Client: What surface does this nanobody cover on its target, an excisionase from Pseudomonadota?
The target sequence is: MRDIAVQIQWVLIPVFSTLTGYTEKAVRRKIEDGIWIQGKHYQKAPDGHITMNMQGYYKWVEGDKAAA
The starting nanobody is: QVQLVESGGGLVQPGGSLRLSCAASGFTSGIVAMGWYRQAPGKQRELVARFFSNGTKPYADSVKGRFTISGDNAKNTVYLQMNSLKPEDTAVYYCNAVVLVNVVDPTVDQYWGQGTQVTVSS

This is the structural model for those sequences.
Amino acid sequence: MRDIAVQIQWVLIPVFSTLTGYTEKAVRRKIEDGIWIQGKHYQKAPDGHITMNMQGYYKWVEGDKAAA
Amino acid sequence: QVQLVESGGGLVQPGGSLRLSCAASGFTSGIVAMGWYRQAPGKQRELVARFFSNGTKPYADSVKGRFTISGDNAKNTVYLQMNSLKPEDTAVYYCNAVVLVNVVDPTVDQYWGQGTQVTVSS
Repeated sequence: MRDIAVQIQWVLIPVFSTLTGYTEKAVRRKIEDGIWIQGKHYQKAPDGHITMNMQGYYKWVEGDKAAA
Repeated sequence: QVQLVESGGGLVQPGGSLRLSCAASGFTSGIVAMGWYRQAPGKQRELVARFFSNGTKPYADSVKGRFTISGDNAKNTVYLQMNSLKPEDTAVYYCNAVVLVNVVDPTVDQYWGQGTQVTVSS
């Protein structure tokens, strides 16, 4: 059986919101509050759009801790 | 046609367990994530658990340690094992699937099941 293995690395906030279940407002709040960090969990594009780093999000969910 | 069908809901006493199932049909490759949402009367729908294709499984804080999401690719099915149920878990539970539409400029579509009622009362 083949896993559904789609490599989505960078997504705009509306797609991120759909994937994670956070509202767009909640996503922007976590960025504003410093919970998610530019260069780690998101990047701000030159045109002002925010792109979310799906790999950064996965690590955040799993506890971004050093290997034991 | 794309369909998600939930089953396994019911009436259970506090401290009990239920296992929800969501059978997917009509999907092709491109599912990025599946998950469970719930909605209690008069409340907003909330995400309970998500199952990402890479194996990551985030949970709502209110269910961590009590609920476990899993998937069976051979049956196109995801499950939610709900243990130590509380009256506060009473809601309609909806299966959700997120499908990639455009790989280059990533966009997605969502699909929802019809819902299955879970009632936790003594």

Consultant: A largely nonpolar patch, formed by target Ile4 to Ile8, Val15 to Gly21, and the helix from Met54 to Glu62. The binder's CDR1 lies near the first stretch, CDR3 over the first two, and CDR2 across the last two. Numbering runs sequentially along each chain, without an antibody scheme. All structures and outcomes here come from a prediction model, so real binding may differ. Each step mutates the reference, the best binder so far.

Client: What do Arg50Asn and Asn54Leu do in CDR2?

Consultant: They are predicted to be very damaging. In the reference, binder Arg50 hydrogen-bonds to the backbone of target Thr18 and Leu19, while binder Asn54 rests against target Tyr58. The variant has no reliable placement, so I cannot tell which mutation is responsible.

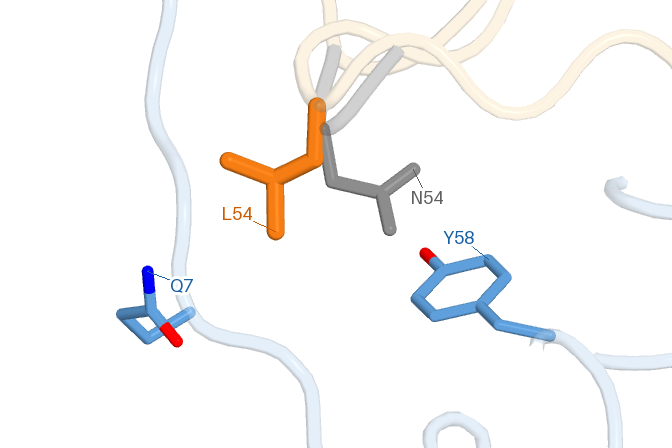
Asn54Leu is overlaid on the reference pose near target Gln7 and Tyr58, with the old side chain gray, the new one orange and target residues blue. Dashes in these pictures mark polar contacts in a single prediction; only those that persist from model to model count as bonds in the text.

Client: How about Pro58Ile in CDR2 with Val104Pro in CDR3?

Consultant: That is predicted to be harmless, with no gain, so the reference stays. Binder Ile58 keeps proline's contact with target Val61 and adds Thr20, but binder Thr56 loses Val61, perhaps an even trade. Neither residue at binder position 104 consistently touches the target.

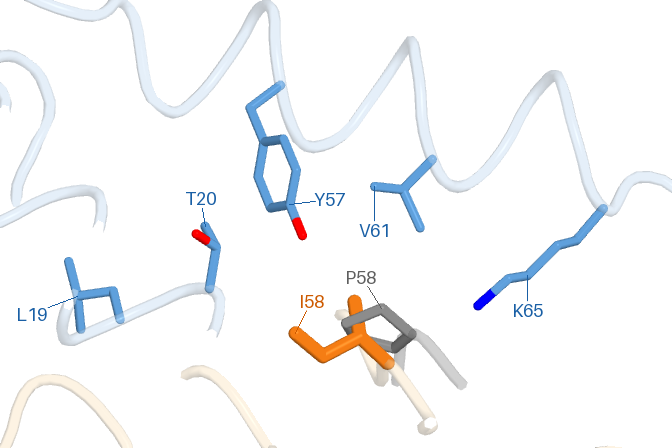
Pro58Ile is shown with target Leu19, Thr20, Tyr57, Val61 and Lys65.

Client: And Gly30Leu in CDR1 with Arg50Tyr?

Consultant: Predicted binding is much weaker, and the model finds no convincing pose. Binder Gly30 only grazes target Ile4 and Val6. Leucine may crowd that spot, or a rigid tyrosine may fail to replace arginine's bonds to the target backbone.

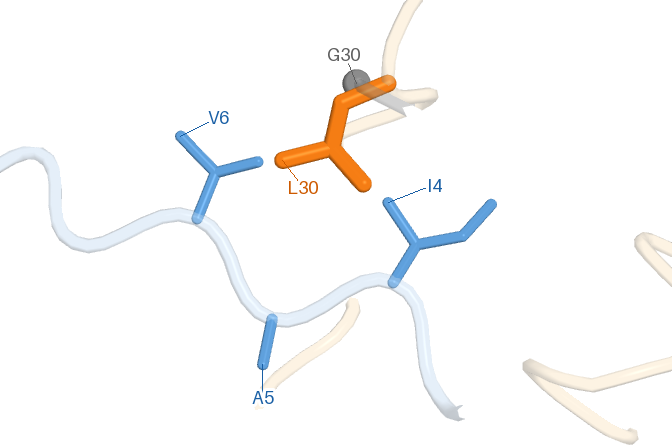
Gly30Leu is overlaid on the reference pose beside target Ile4, Ala5 and Val6.

Client: What about Thr56Ile in CDR2 and Pro106Val in CDR3?

Consultant: The pair is predicted to be helpful and becomes the reference. Binder Ile56 gives up threonine's hydrogen bond to target Glu62 but lies against Tyr58, Val61 and Glu62, a helix face that plausibly suits a nonpolar side chain. Binder Val106 settles on target Val11, which proline only brushes.

Elsewhere, binder Val32 meets target Ala5, Ser53 hydrogen-bonds to that alanine's backbone, and the binder's Asn54 backbone bonds to target Asp3. Either mutation could account for the gain.

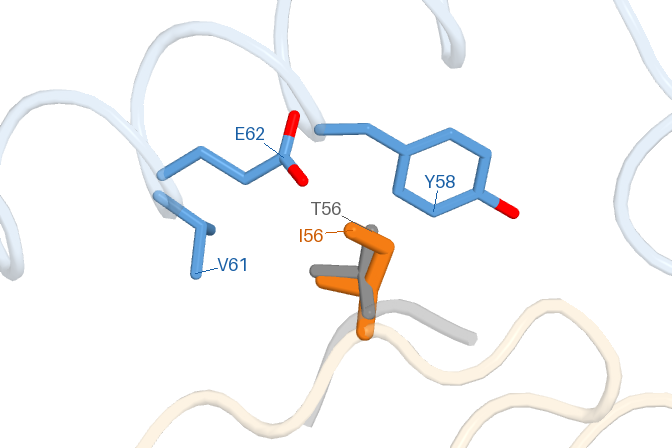
Thr56Ile is shown with target Tyr58, Val61 and Glu62.

Client: From there, what do Val32Ser in CDR1 and Ile56Leu do?

Consultant: They are predicted to be very harmful. Binder Val32 sits against target Ala5, Ile8 and Leu19, whereas the smaller, polar serine makes only glancing contacts. Binder Ser53 and Asn54 also lose hold of target Ala5. Leucine keeps the same partners as Ile56, so I suspect the lost nonpolar packing at position 32.

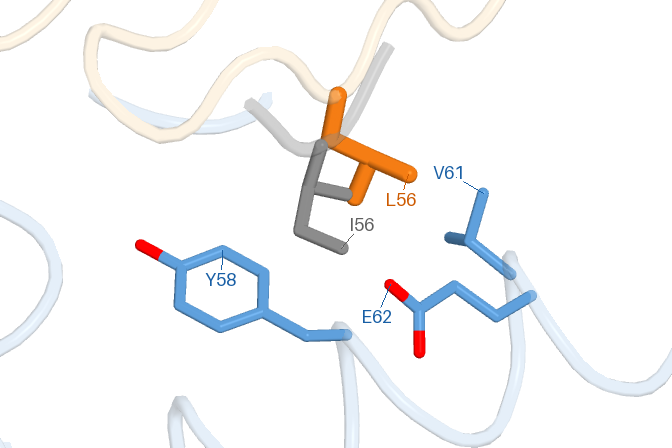
Ile56Leu is shown with target Tyr58, Val61 and Glu62.

Client: Suppose we take Ile31Thr in CDR1 and Asn54His?

Consultant: These are predicted to be tolerated, without displacing the reference. Either residue at binder position 31 just skims target Ile4. Binder His54 preserves the backbone bond to target Asp3 and the contacts with Ala5 and Tyr58, and adds packing on Asp3 and Val6. Its flat, polar ring seems a fair substitute for the amide.

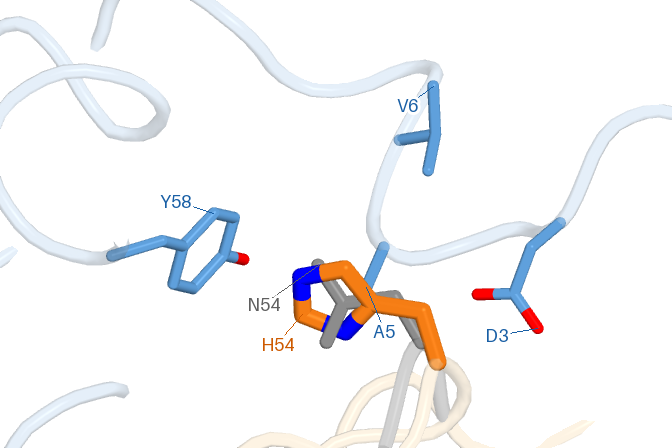
Asn54His is shown with target Asp3, Ala5, Val6 and Tyr58.

Client: What of Gly30Ala with Leu100Ile in CDR3?

Consultant: Predicted binding is about the same, so neither is kept. Binder Ile100 covers target Ile4 and Ile8 as leucine does. Binder Ala30 meets target Arg2 and Ile4, and several binder residues pick up target Met1. Possibly offsetting that, binder Val32 loses target Ala5 and Leu19, and Ser53 loses its bond to Ala5.

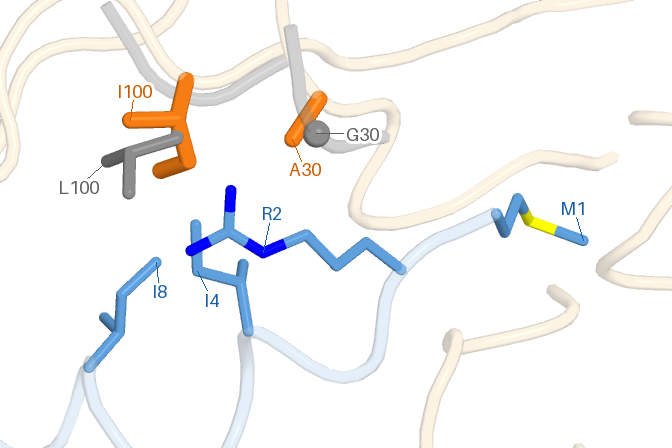
Leu100Ile and Gly30Ala are shown with target Met1, Arg2, Ile4 and Ile8.

Client: And Gly30Ser with Val32Ile?

Consultant: This is predicted to be harmless but no improvement, leaving the reference in place. Binder Ser30 hydrogen-bonds to target Arg2. Binder Ile32 retains target Ile8 and Leu19 and swaps Ala5 for Ile4, so a slightly larger branched side chain apparently fits. Contacts with target Met1 appear, while binder Asn54 loses its bond to target Asp3.

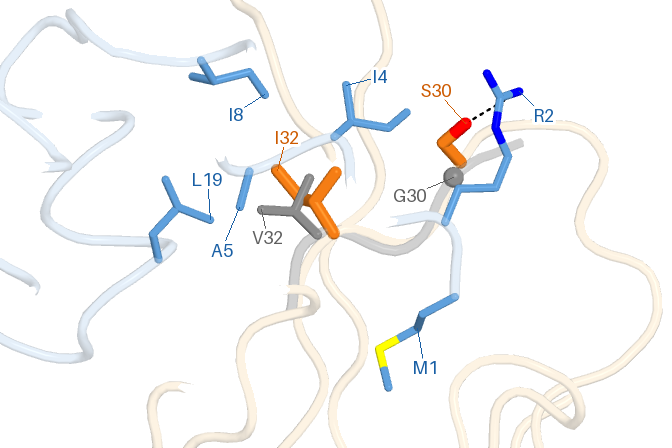
Val32Ile and Gly30Ser are shown with target Met1, Arg2, Ile4, Ala5, Ile8 and Leu19.

Client: How do Ser53Tyr in CDR2 and Leu100Phe fare?

Consultant: Predicted binding is weaker. Binder Phe100 still covers target Ile4 and Ile8, but Tyr53 forfeits serine's bond to the target Ala5 backbone and scarcely reaches Met1. The bond from binder Asn54 to target Asp3 goes too. Tyrosine may be too large for this close approach, though phenylalanine could contribute.

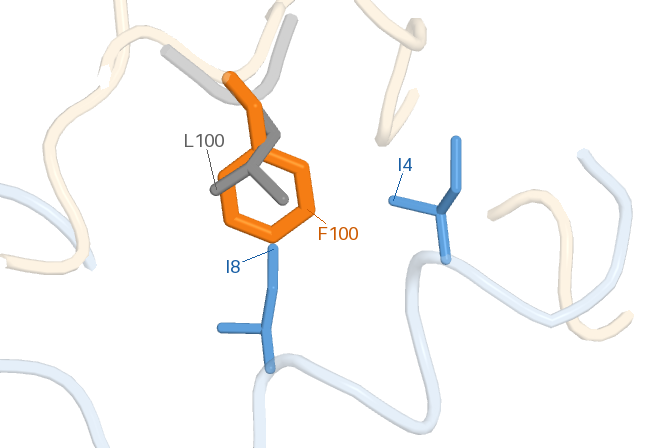
Leu100Phe is shown with target Ile4 and Ile8.

Client: What about Arg50Asn with Val103Met in CDR3?

Consultant: This combination is predicted to be advantageous and becomes the reference. Binder Asn50 keeps a bond to the target Leu19 backbone, giving up Thr18. Binder Met103 reaches target Gln7, perhaps through its extra length, where valine has no lasting contact. In the binder's framework, Tyr37 replaces Leu47 against target Gly21.

The credit cannot be divided. Still, Arg50Asn works in this setting, which casts suspicion on Asn54Leu in the first step, although the reference has changed since.

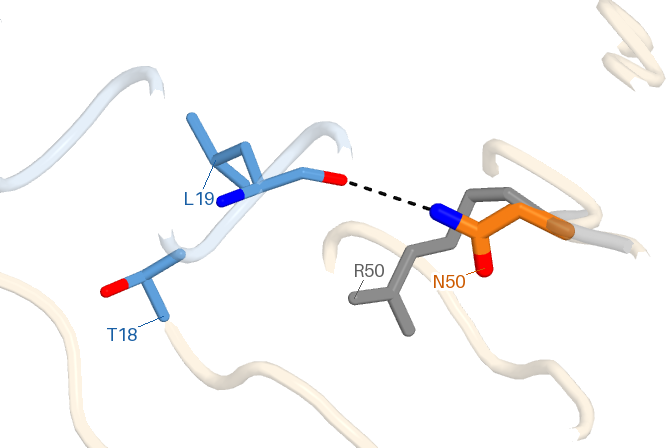
Arg50Asn is shown with target Thr18 and Leu19.

Client: And going back with Asn50Arg, alongside Asn54Ser?

Consultant: That is predicted to be harmful. Binder Arg50 regains target Thr18, but Ser54 holds only target Tyr58, losing asparagine's contacts with Asp3, Ala5 and Val6. The pose shifts, and binder Tyr37 leaves target Gly21. New contacts with target Val6 and Ile8 apparently do not compensate.

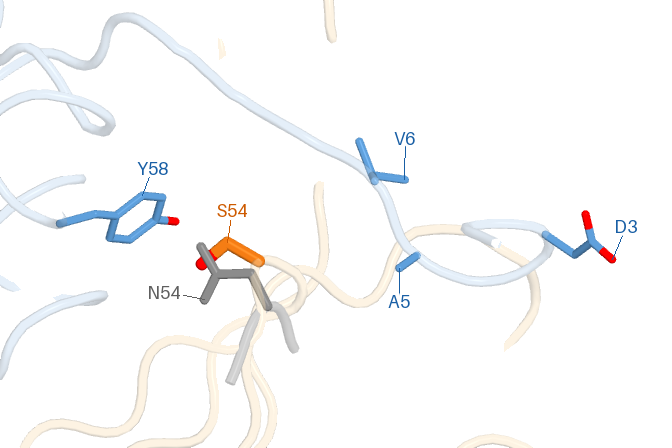
Asn54Ser is shown with target Asp3, Ala5, Val6 and Tyr58.

Client: What happens with Val32Phe and, in CDR2, Lys57Asn?

Consultant: Predicted binding is far weaker, with no dependable pose. Binder Val32 nestles among target Ile4, Ala5, Ile8 and Leu19, where an aromatic ring may not fit. Binder Lys57 hardly contacts target Val61, making its replacement the less likely cause.

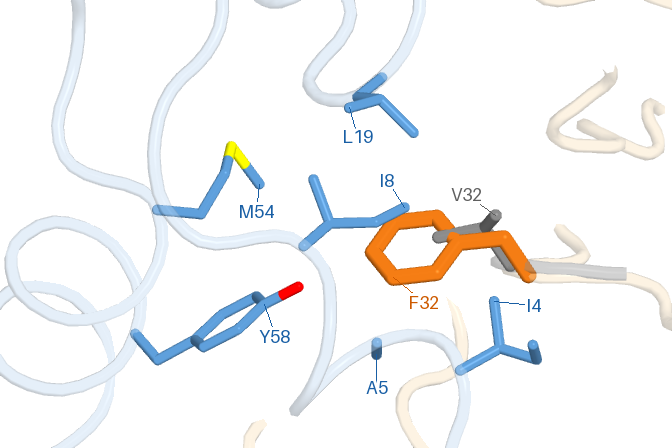
Val32Phe is overlaid on the reference pose among target Ile4, Ala5, Ile8, Leu19, Met54 and Tyr58.

Client: How about Ile31Tyr with Asn54Lys?

Consultant: They are predicted to be very damaging. Binder Tyr31 loses isoleucine's faint contact with target Ile4. Binder Lys54 keeps target Ala5 and Tyr58 but loses Val6 and the bond to Asp3, and binder Ser53 loses its bonds to target Asp3 and Ala5. Lysine might be expected to attract aspartate, but its long chain may instead unsettle this network.

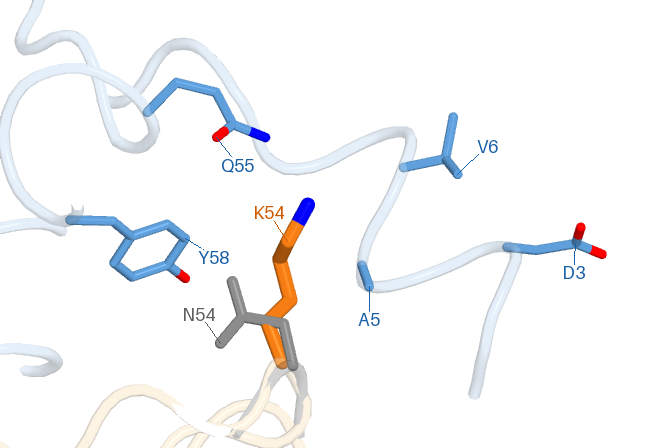
Asn54Lys is shown with target Asp3, Ala5, Val6, Gln55 and Tyr58.

Client: And Asn50Arg paired with Pro58Val?

Consultant: Predicted binding is weaker. Binder Val58 touches target Val61 as proline does, and Arg50 again bonds to target Thr18 and Leu19. However, binder Tyr37 loses target Gly21, and binder Phe52 loses target Met54. Both returns to arginine cost the Tyr37 contact, suggesting that the shorter asparagine seats the binder better, though neither isolates it.

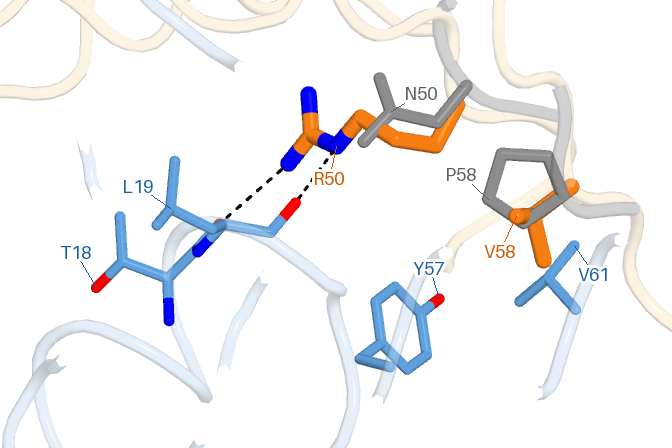
Asn50Arg and Pro58Val are shown with target Thr18, Leu19, Tyr57 and Val61.

Client: What do Pro58Arg and Val106Leu do?

Consultant: The pair is predicted to be very harmful, and no trustworthy pose emerges. In the reference, binder Pro58 rests on target Val61 and binder Val106 on target Val11. A long, charged arginine may suit its nonpolar site poorly, or leucine may have the wrong shape for its own.

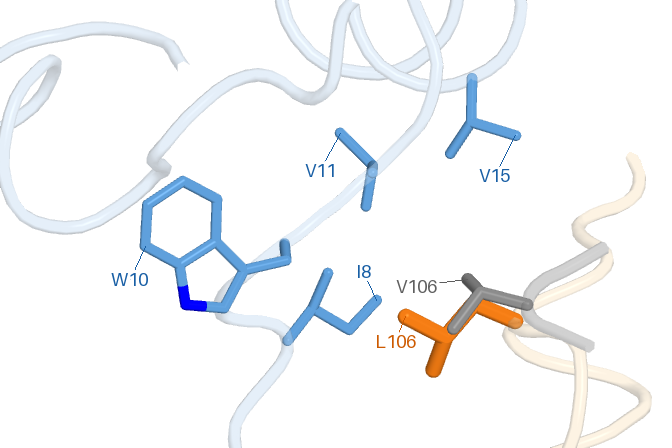
Val106Leu is overlaid on the reference pose near target Ile8, Trp10, Val11 and Val15.

Client: And Asn54Ser with Met103Tyr?

Consultant: Predicted binding is much weaker. Binder Ser54 again retains only target Tyr58, and Ser53 loses its bonds to target Asp3 and Ala5. Binder Tyr103 also drops methionine's contact with target Gln7. Despite new contacts with target Thr20 and Ile8, the grip on the target's N-terminal stretch seems to loosen.

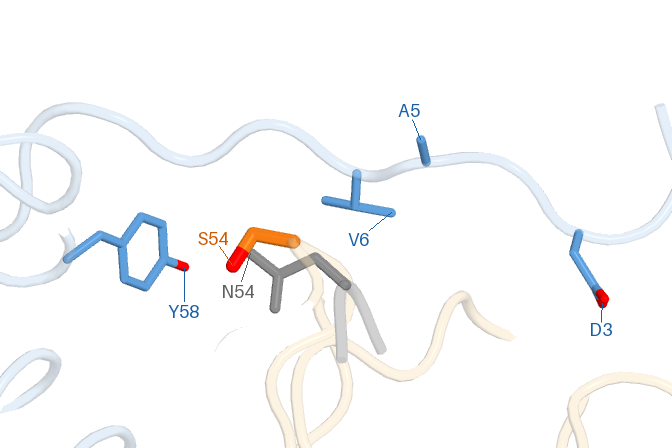
Asn54Ser is shown with target Asp3, Ala5, Val6 and Tyr58.

Client: Which design comes out best overall?

Consultant: The one carrying Arg50Asn, Thr56Ile, Val103Met and Pro106Val. Its predicted binding is much stronger than the start's, with moderate confidence in the interface.
Its sequence is: QVQLVESGGGLVQPGGSLRLSCAASGFTSGIVAMGWYRQAPGKQRELVANFFSNGIKPYADSVKGRFTISGDNAKNTVYLQMNSLKPEDTAVYYCNAVVLVNMVDVTVDQYWGQGTQVTVSS

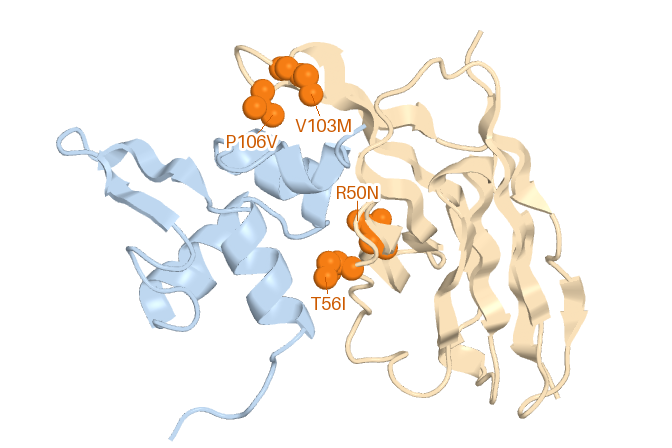
The final complex shows the target in pale blue and the binder in pale orange, with side chains that differ from the start as orange spheres.

Client: So what does this target want from a binder?

Consultant: The predictions favor well-fitted nonpolar packing, supported by compact polar residues. Binder position 32 suits valine or isoleucine against target Ile8 and Leu19. Binder Phe52, never varied, spans target Leu19, Met54, Tyr57 and Tyr58, while Ile56 and proline or isoleucine at 58 cover target Val61. In CDR3, leucine or isoleucine at 100 covers target Ile4 and Ile8, Met103 meets target Gln7, and Val106 meets target Val11. The unchanged Val98, Val108 and Gln110 surround target Thr18.

For polar contacts, the predictions favor binder Asn50 at the target Leu19 backbone, and Ser53 with asparagine or histidine at 54 beside target Asp3 and Ala5. Extra contacts with target Met1 and Arg2 bring no predicted gain.

Since all mutations come in pairs, the warnings are inferences. On the binder, avoid serine or phenylalanine at 32, tyrosine at 50 or 53, leucine, serine or lysine at 54, and arginine at 58.